# Fitting a helical minibinder to a bacterial heavy metal sensor

The site on this bacterial periplasmic heavy metal sensor poses a mixed chemical problem: greasy helical surfaces lie among many arginines. A binder must cover the hydrocarbon while accommodating positive charges that are costly to take out of water.

Target sequence: MMRGKRMAISGLVLLSVIWGGGVAWAQRPAEVLRLRERLGLTPEQVARIQELIRTHRNDVFPLQQELRAKTHELRNALEAPNPDATTVGQLLLERRALRQQLREKNQKLRADIEAVLTPEQRQKLSEWRQTRPPLRGPRGGLLGARANRLPGPPR

Starting binder, a 69-residue design with three helices: DYSLSDDYEFLFEIRSIIFLEKNPGKNTRLLDVLEDFFYAPFDDGDDDDDSFSKALNDLYDLMDDADDD

Predicted starting complex, target first:
């Protein structure tokens, strides 16, 4: 029987899994809430990090728009009746360059955030990240199970 | 070795904490965004950036809604 609501099925499974043993995947979103309590960010740190995030968002927004446009162009070029290899190759290289620029901006934001943290906070964050369940599992593993777990519509 | 997906996860985790510090009563909306991030479809190659970018944009939208309050 198809349910049509992925959230209802997920909620029931989470409750059952807590009692039946598979607790780790049911608790992964809540582990972020626990990290908040361990870090103990000061109001000044929160304000500073929020400003770094705002600046970064403004910096990456045009890159994200360009990346989406290049992905669309690439899809159209590949679906053409006689795809042109030179056009596809150029679009692939342009998209790769945009992804690299986005990654560099993300790396800078991470470095700037870590500079706001105290050494003790950085250590707690590092320890939490090493002990938490992976946010993304192996290919076809946890994430593949999600794709087939709820028989409802796509998101 | 340094992983680029690790940067996306770090930034997602930190942004989520900042949201909670600013909006302590909105845990349910954050959990929905985190669930999508944890369980987003993944792909070989560079499509991981698109999935992380979507999750980050959902978090940005949540932060924008909270800032209007």
């Amino acid at each position: 029987m198809m349910r049509g609501k992925r959230m209802a099925i997920s909620g029931l499974v989470l409750l059952s899994v807590i009692w039946g043993g598979g607790v780790a995947w049911a608790q992964r979103p809540a582990e972020v809430l626990r990290l908040r309590e361990r870090l103990g960010l000061t109001p000044e740190q929160v304000a500073r990090i929020q400003e770094l995030i705002r600046t970064h968002r403004n910096d990456v927004f045009p890159l994200q728009q360009e990346l989406r446009a290049k992905t669309h162009e690439l899809r159209n070029a590949l679906e053409a009746p006689n795809p042109d290899a030179t056009t596809v190759g150029q679009l692939l290289l342009e998209r790769r360059a945009l992804r690299q620029q986005l990654r560099e901006k993300n790396q800078k934001l991470r470095a700037d955030i870590e500079a706001v943290l105290t050494p003790e906070q950085r250590q707690k964050l590092s320890e939490w990240r090493q002990t938490r369940p992976p946010l993304r599992g192996p290919r076809g593993g946890l994430l593949g199970a999600r794709a087939n777990r709820l028989p409802g519509p796509p998101r | 070795d340094y992983s680029l997906s690790d940067d996306y996860e770090f930034l997602f985790e930190i942004r989520s904490i900042i949201f909670l510090e600013k909006n302590p009563g909105k845990n349910t909306r954050l959990l929905d965004v985190l669930e999508d991030f944890f369980y987003a479809p993944f792909d070989d190659g560079d499509d991981d950036d698109d999935s992380f970018s979507k999750a980050l944009n959902d978090l940005y939208d949540l932060m924008d809604d909270a800032d209007d309050d």

All structures and binding effects described here come from computation, and none has been measured at the bench. Each variant is built on the current lead, the best design so far, and compared with it. Substitutions always belong to the binder, and the residues they contact belong to the target.

## The first helix and the N-terminus

The first variant is L20->V, in helix 1, where the leucine rests against target L33 and R36. The modelled interaction gets much weaker, and no reliable bound arrangement emerges. Valine is shorter and less comfortable in a helix, and either property could be responsible.

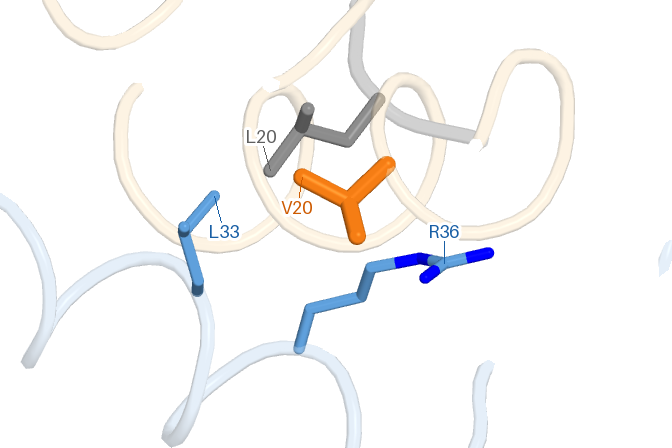
L20->V beside target L33 and R36, with the old side chain gray, the new one orange and target residues blue, as in all the close-ups. In every panel, a dashed line is a polar contact in that particular model; the discussion ignores those that don't recur across predictions.

F10->M changes a ring in the same helix that nestles among target R110, I113, E114, L125 and R129. The modelled interface deteriorates sharply, leaving the binder's placement uncertain. Methionine is also hydrophobic, but its flexible chain probably cannot fill this space as a broad, rigid ring does.

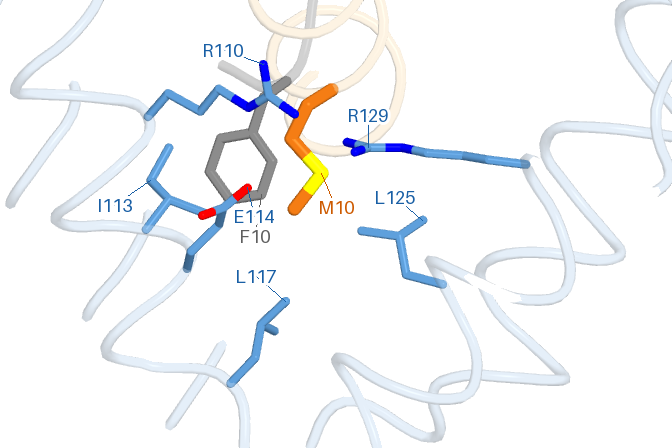
F10->M among target R110, I113, E114, L125 and R129.

In the N-terminal loop, Y2->P replaces a tyrosine lying against target Q107. The modelled interaction gets stronger, and this variant becomes the current lead. The proline makes no consistent target contact, while the backbone of binder F37 gains a hydrogen bond to target R136. Proline may restrain the loop, but the local contacts do not explain the gain.

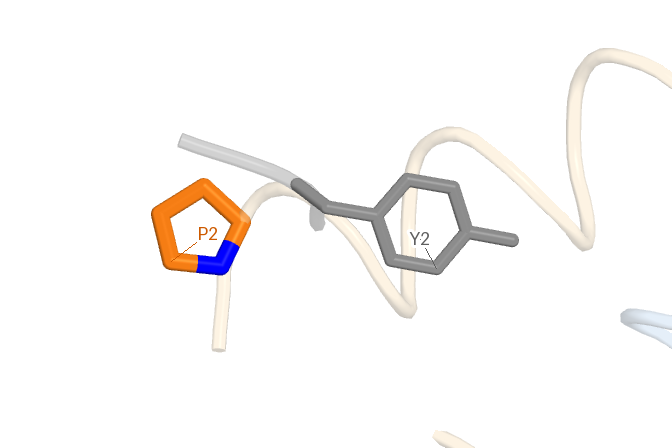
Y2->P, with no target residue near enough to draw.

## The surface around target I53, R36 and V32

Y60->I alters a helix 3 tyrosine that covers target I53 and R57. The result is a much weaker modelled interaction with no dependable pose. A compact, branched side chain presumably lacks the reach and flat face needed to span both residues.

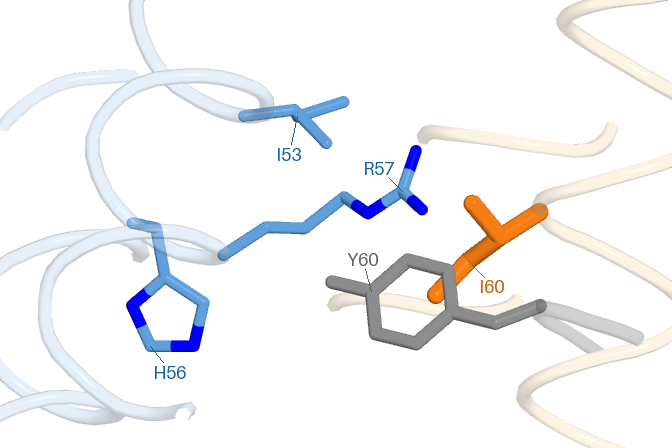
Y60->I near target I53, H56 and R57.

The next variant combines L20->V with E21->D, at neighbors that both touch target R36, with the leucine also meeting L33 and the glutamate V46. The modelled interface deteriorates severely, and the complex cannot be placed with confidence. Since the valine alone has a similar effect, this says little about aspartate.

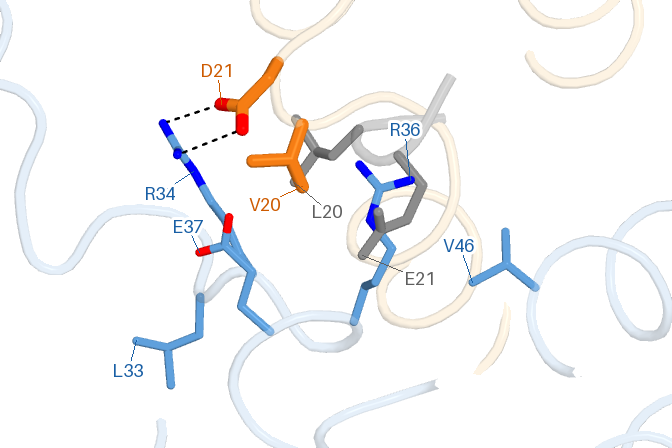
L20->V and E21->D near target L33, R36 and V46.

L20->A trims the leucine against target L33 and R36 to a methyl group. Again the modelled interaction gets far weaker and the pose is unresolved. Alanine suits helices well, so lost hydrophobic reach is the simplest explanation that covers both it and valine.

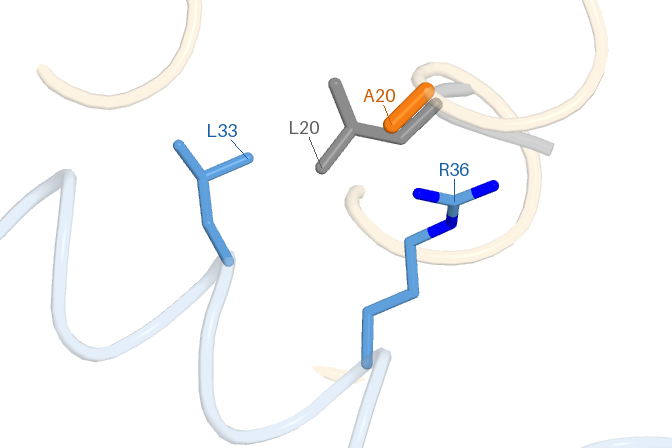
L20->A beside target L33 and R36.

I18->V and F37->D come together. The isoleucine, in helix 1, contacts target V46, I49, Q50 and I53, while the phenylalanine, in helix 2, hydrogen-bonds to R136 through its backbone. The modelled interface deteriorates, and no convincing pose remains. Both substitutions remove hydrophobic surface, and their effects cannot be separated.

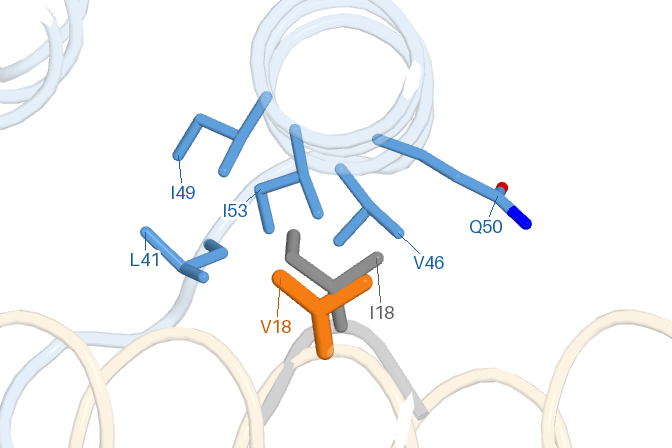
I18->V among target V46, I49, Q50 and I53.

S16->D puts a charge on a helix 1 position that only grazes target V32. This makes the modelled interaction much weaker, without a trustworthy structure to inspect. A carboxylate pressed toward valine would likely lose water without gaining a polar partner.

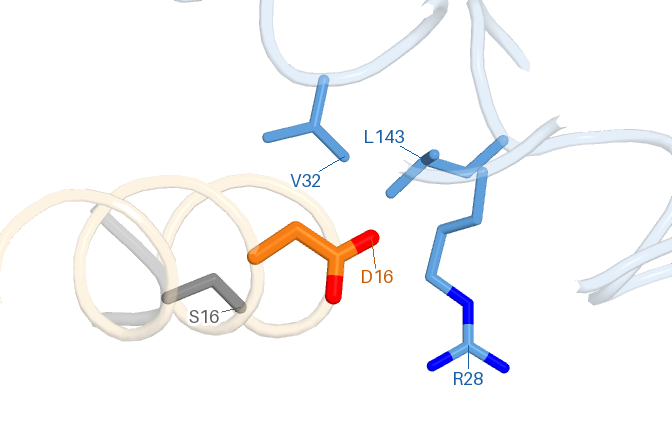
S16->D near target R28 and V32.

One variant pairs I17->L, in helix 1 against target L35 and R36, with F42->Y, in helix 2 against R136 and R139. The modelled interface improves, and both substitutions enter the current lead. In a shifted pose, L17 keeps its predecessor's partners and adds target L41, Y42 keeps only R139, and binder L20 reaches V32. Leucine's shape may fit this greasy patch better, though neither substitution is tested alone.

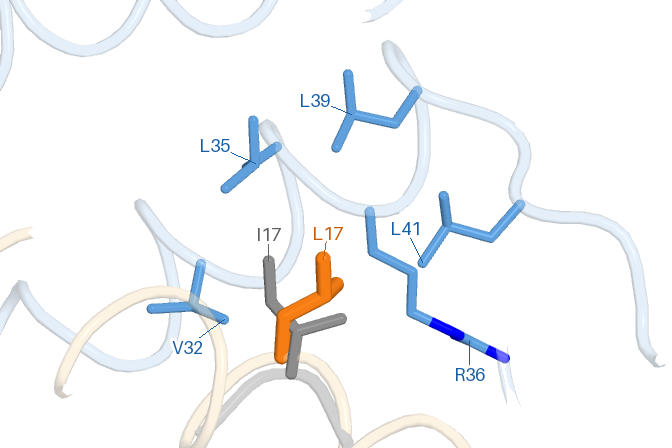
I17->L among target V32, L35, R36, L39 and L41.

## The second helix and target W25

L31->H and F38->L both change helix 2, where the leucine lies on target W25 and P29 and the phenylalanine on R136. The modelled interaction gets far weaker, and the docking becomes uncertain. Either added polarity at a nonpolar contact or the loss of a ring beside arginine could account for it.

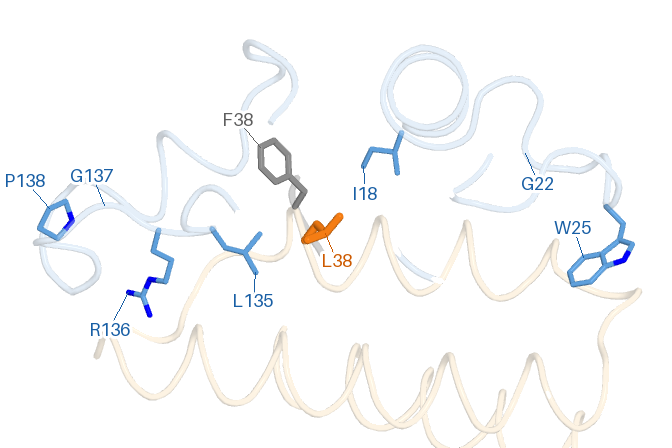
F38->L near target W25, L135 and R136.

E35->V replaces a helix 2 glutamate that leans on target W25. A large deterioration of the modelled interface follows, with no well-defined pose. A hydrophobic residue might seem a natural partner for tryptophan, but valine may be too short or may unsettle the helix.

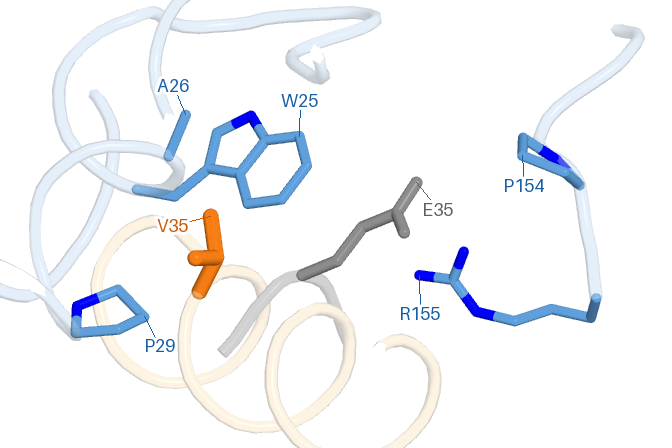
E35->V near target W25, A26 and P29.

## Polar residues and their neighbors across the interface

In helix 1, R15->N changes an arginine that rests on target I53 and hydrogen-bonds to H56. The modelled interaction gets stronger, so asparagine joins the current lead. N15 keeps the I53 contact without the hydrogen bond, and binder D47 gains a salt bridge to target R99. Removing a positive charge plausibly eases repulsion from this arginine-rich surface.

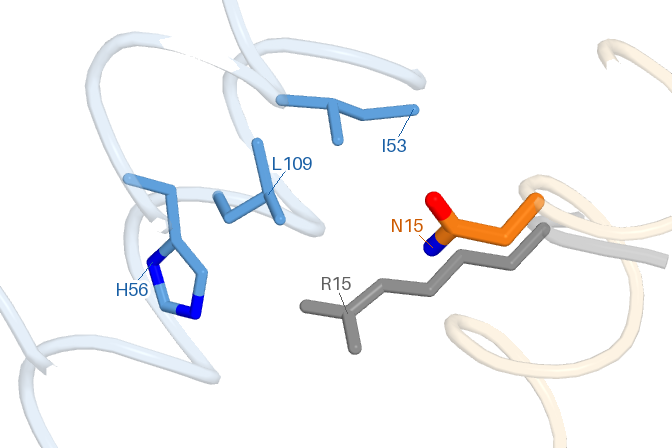
R15->N near target I53, H56 and L109.

L34->E replaces a helix 2 leucine on target P29, while D46->E lengthens a helix 3 aspartate that just brushes R99. Together they make the modelled interaction much weaker and leave no credible pose. Placing a charge against proline's nonpolar ring is the likelier cause, although it is not isolated.

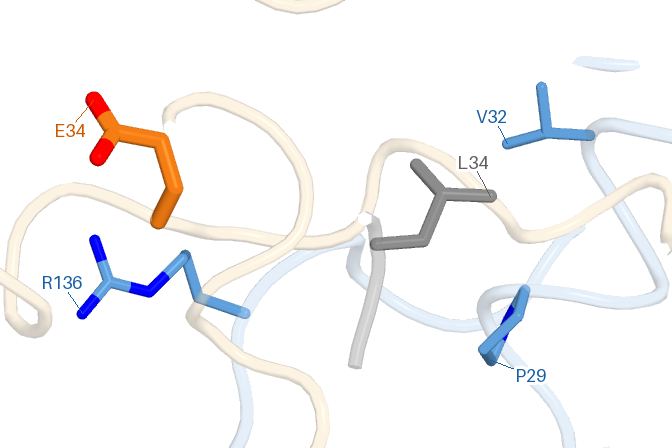
L34->E near target P29, V32 and R136.

D7->N neutralizes a helix 1 aspartate that forms a salt bridge with target R110. The modelled interface improves, and the substitution is carried forward. N7 hydrogen-bonds to the same arginine, while binder L31 gains a contact with target A26, and the backbones of binder F38 and P41 bond to target G137 and R136, respectively. With binder D6 nearby to pair with R110, a neutral amide may preserve the contact with less crowding of negative charge.

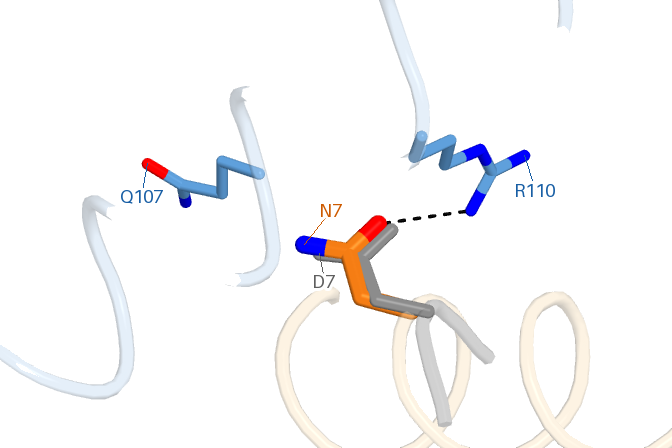
D7->N beside target Q107 and R110.

E13->L is combined with Y60->F. The helix 1 glutamate lies on target W128 and forms salt bridges with R129 and R132, while the tyrosine covers I53 and R57. The modelled interaction gets much weaker. L13 touches W128 and R129 but cannot pair with their neighborhood's positive charges, and F60 keeps the tyrosine's partners. The pose also moves, separating binder S16 from target V32 and binder L17 from target L41. The lost salt bridges are the main suspect, though the missing hydroxyl may contribute.

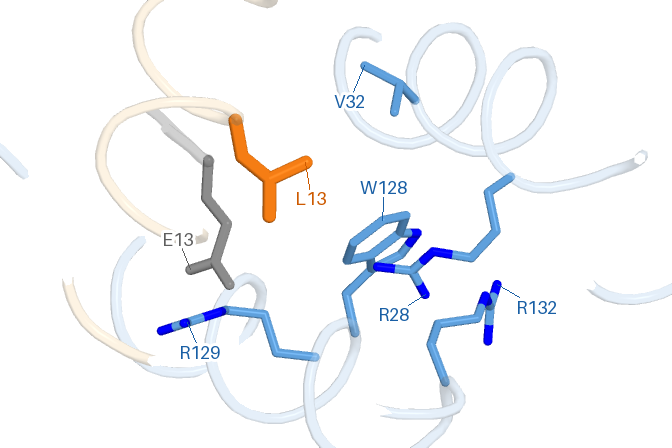
E13->L among target R28, W128, R129 and R132.

## The third helix and the flanking arginines

N57->V changes a helix 3 asparagine at the fringe of target Q64. Here the modelled interface deteriorates. Valine does settle against target F61 and Q64, but the binder shifts and loses backbone hydrogen bonds to target R136 and G137. The new contacts apparently do not repay that loss.

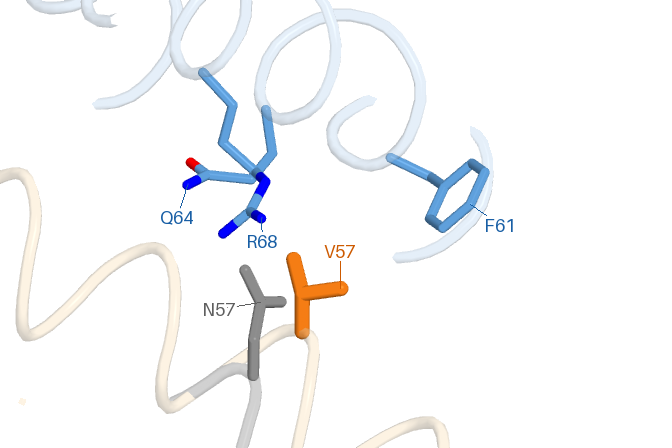
N57->V near target F61, Q64 and R68.

L4->P, P41->Q and D49->E make one change in each helix. Beforehand, L4 rests on target R103, the P41 backbone hydrogen-bonds to R136, and D49 forms a salt bridge with R103. The modelled interaction gets stronger, and all three pass into the current lead. In the adjusted pose, P4 still touches R103, Q41 lies against R136, and E49 adds packing to the salt bridge with R103. Binder P2 now reaches target R110. Glutamate's extra length may help, and proline is often tolerated at a helix start, but the credit belongs to the group.

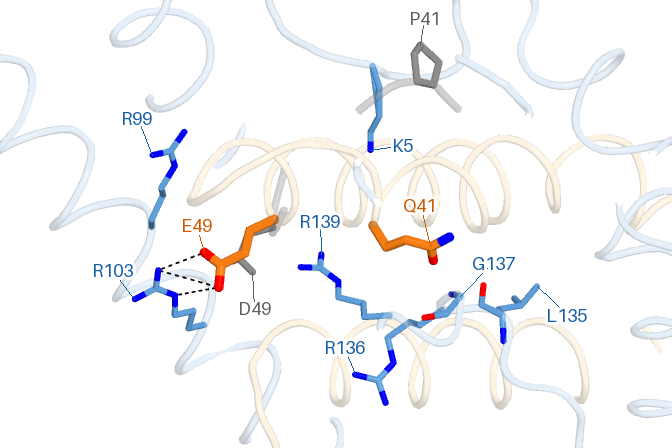
P41->Q and D49->E near target R99, R103, L135 and R136.

D50->E lengthens another helix 3 acid, this one paired with target R99. The modelled interaction is essentially unchanged, and the current lead keeps aspartate. As the pose shifts, E50 gives up the salt bridge, touches target L67 and hydrogen-bonds to T71. The gains and losses seem to cancel.

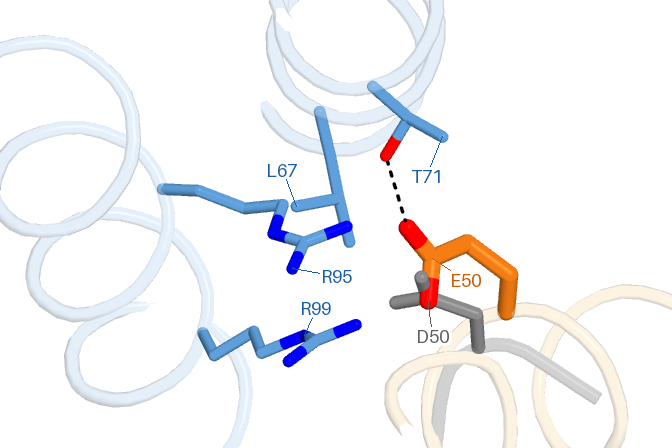
D50->E near target L67, T71, R95 and R99.

Farther along helix 3, D64->E extends an aspartate that forms a salt bridge with target R57. The modelled interaction gets weaker. E64 hardly reaches that arginine, although binder D61 now pairs with it. The shorter acid probably places its charge better here.

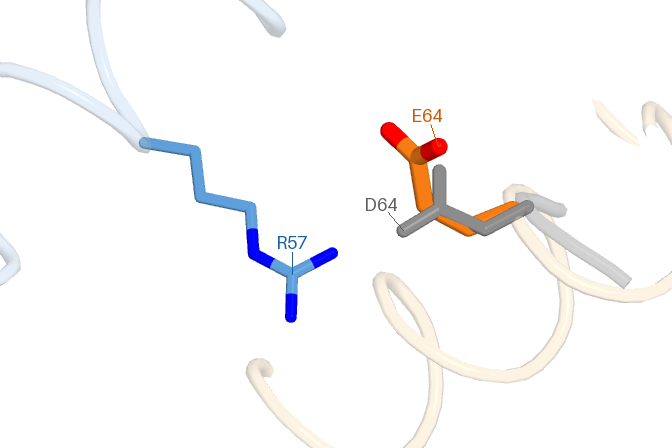
D64->E beside target R57.

## What this target wants from a binder

The best design carries Y2->P, L4->P, D7->N, R15->N, I17->L, P41->Q, F42->Y and D49->E. Its modelled interaction is far stronger than that of the starting design, and its interface is predicted with confidence.

Final binder: DPSPSDNYEFLFEINSLIFLEKNPGKNTRLLDVLEDFFYAQYDDGDDDEDSFSKALNDLYDLMDDADDD

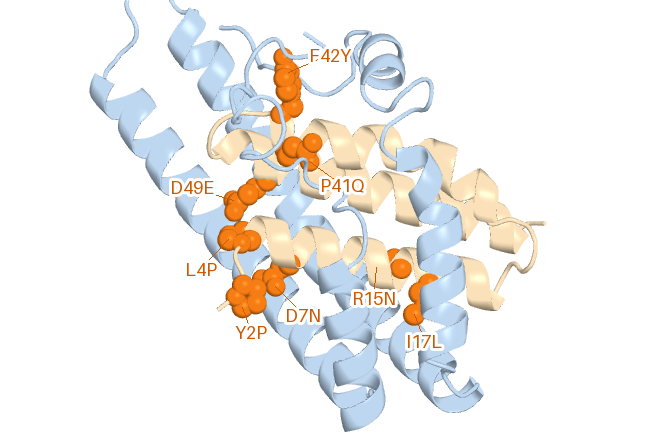
The final complex, with the target pale blue, the binder pale orange and side chains that differ from the start shown as orange spheres.

The predictions favor a well-filled hydrophobic face on helix 1: a ring at binder position 10 against target I113 and L125, and leucine at 20 against V32 and L33. Binder L17 and I18 extend that face, and L31, L34 and F38 cover the region around target W25 and P29, though these are tested only in combinations. Position 60 appears to need an aromatic side chain over target I53 and R57, and position 35 fares better with glutamate than with valine.

Around these contacts, the predictions favor acids of suitable length facing target arginines: binder E13 at R129 and R132, E49 at R103, and D64 at R57. Charge is not needed everywhere, since neutral asparagine is preferred at binder positions 7 and 15. The changes to avoid, on this computed evidence, are shrinking the hydrophobic anchors, putting an acid against nonpolar residues such as target V32, and replacing polar residues with greasy ones merely to add contact.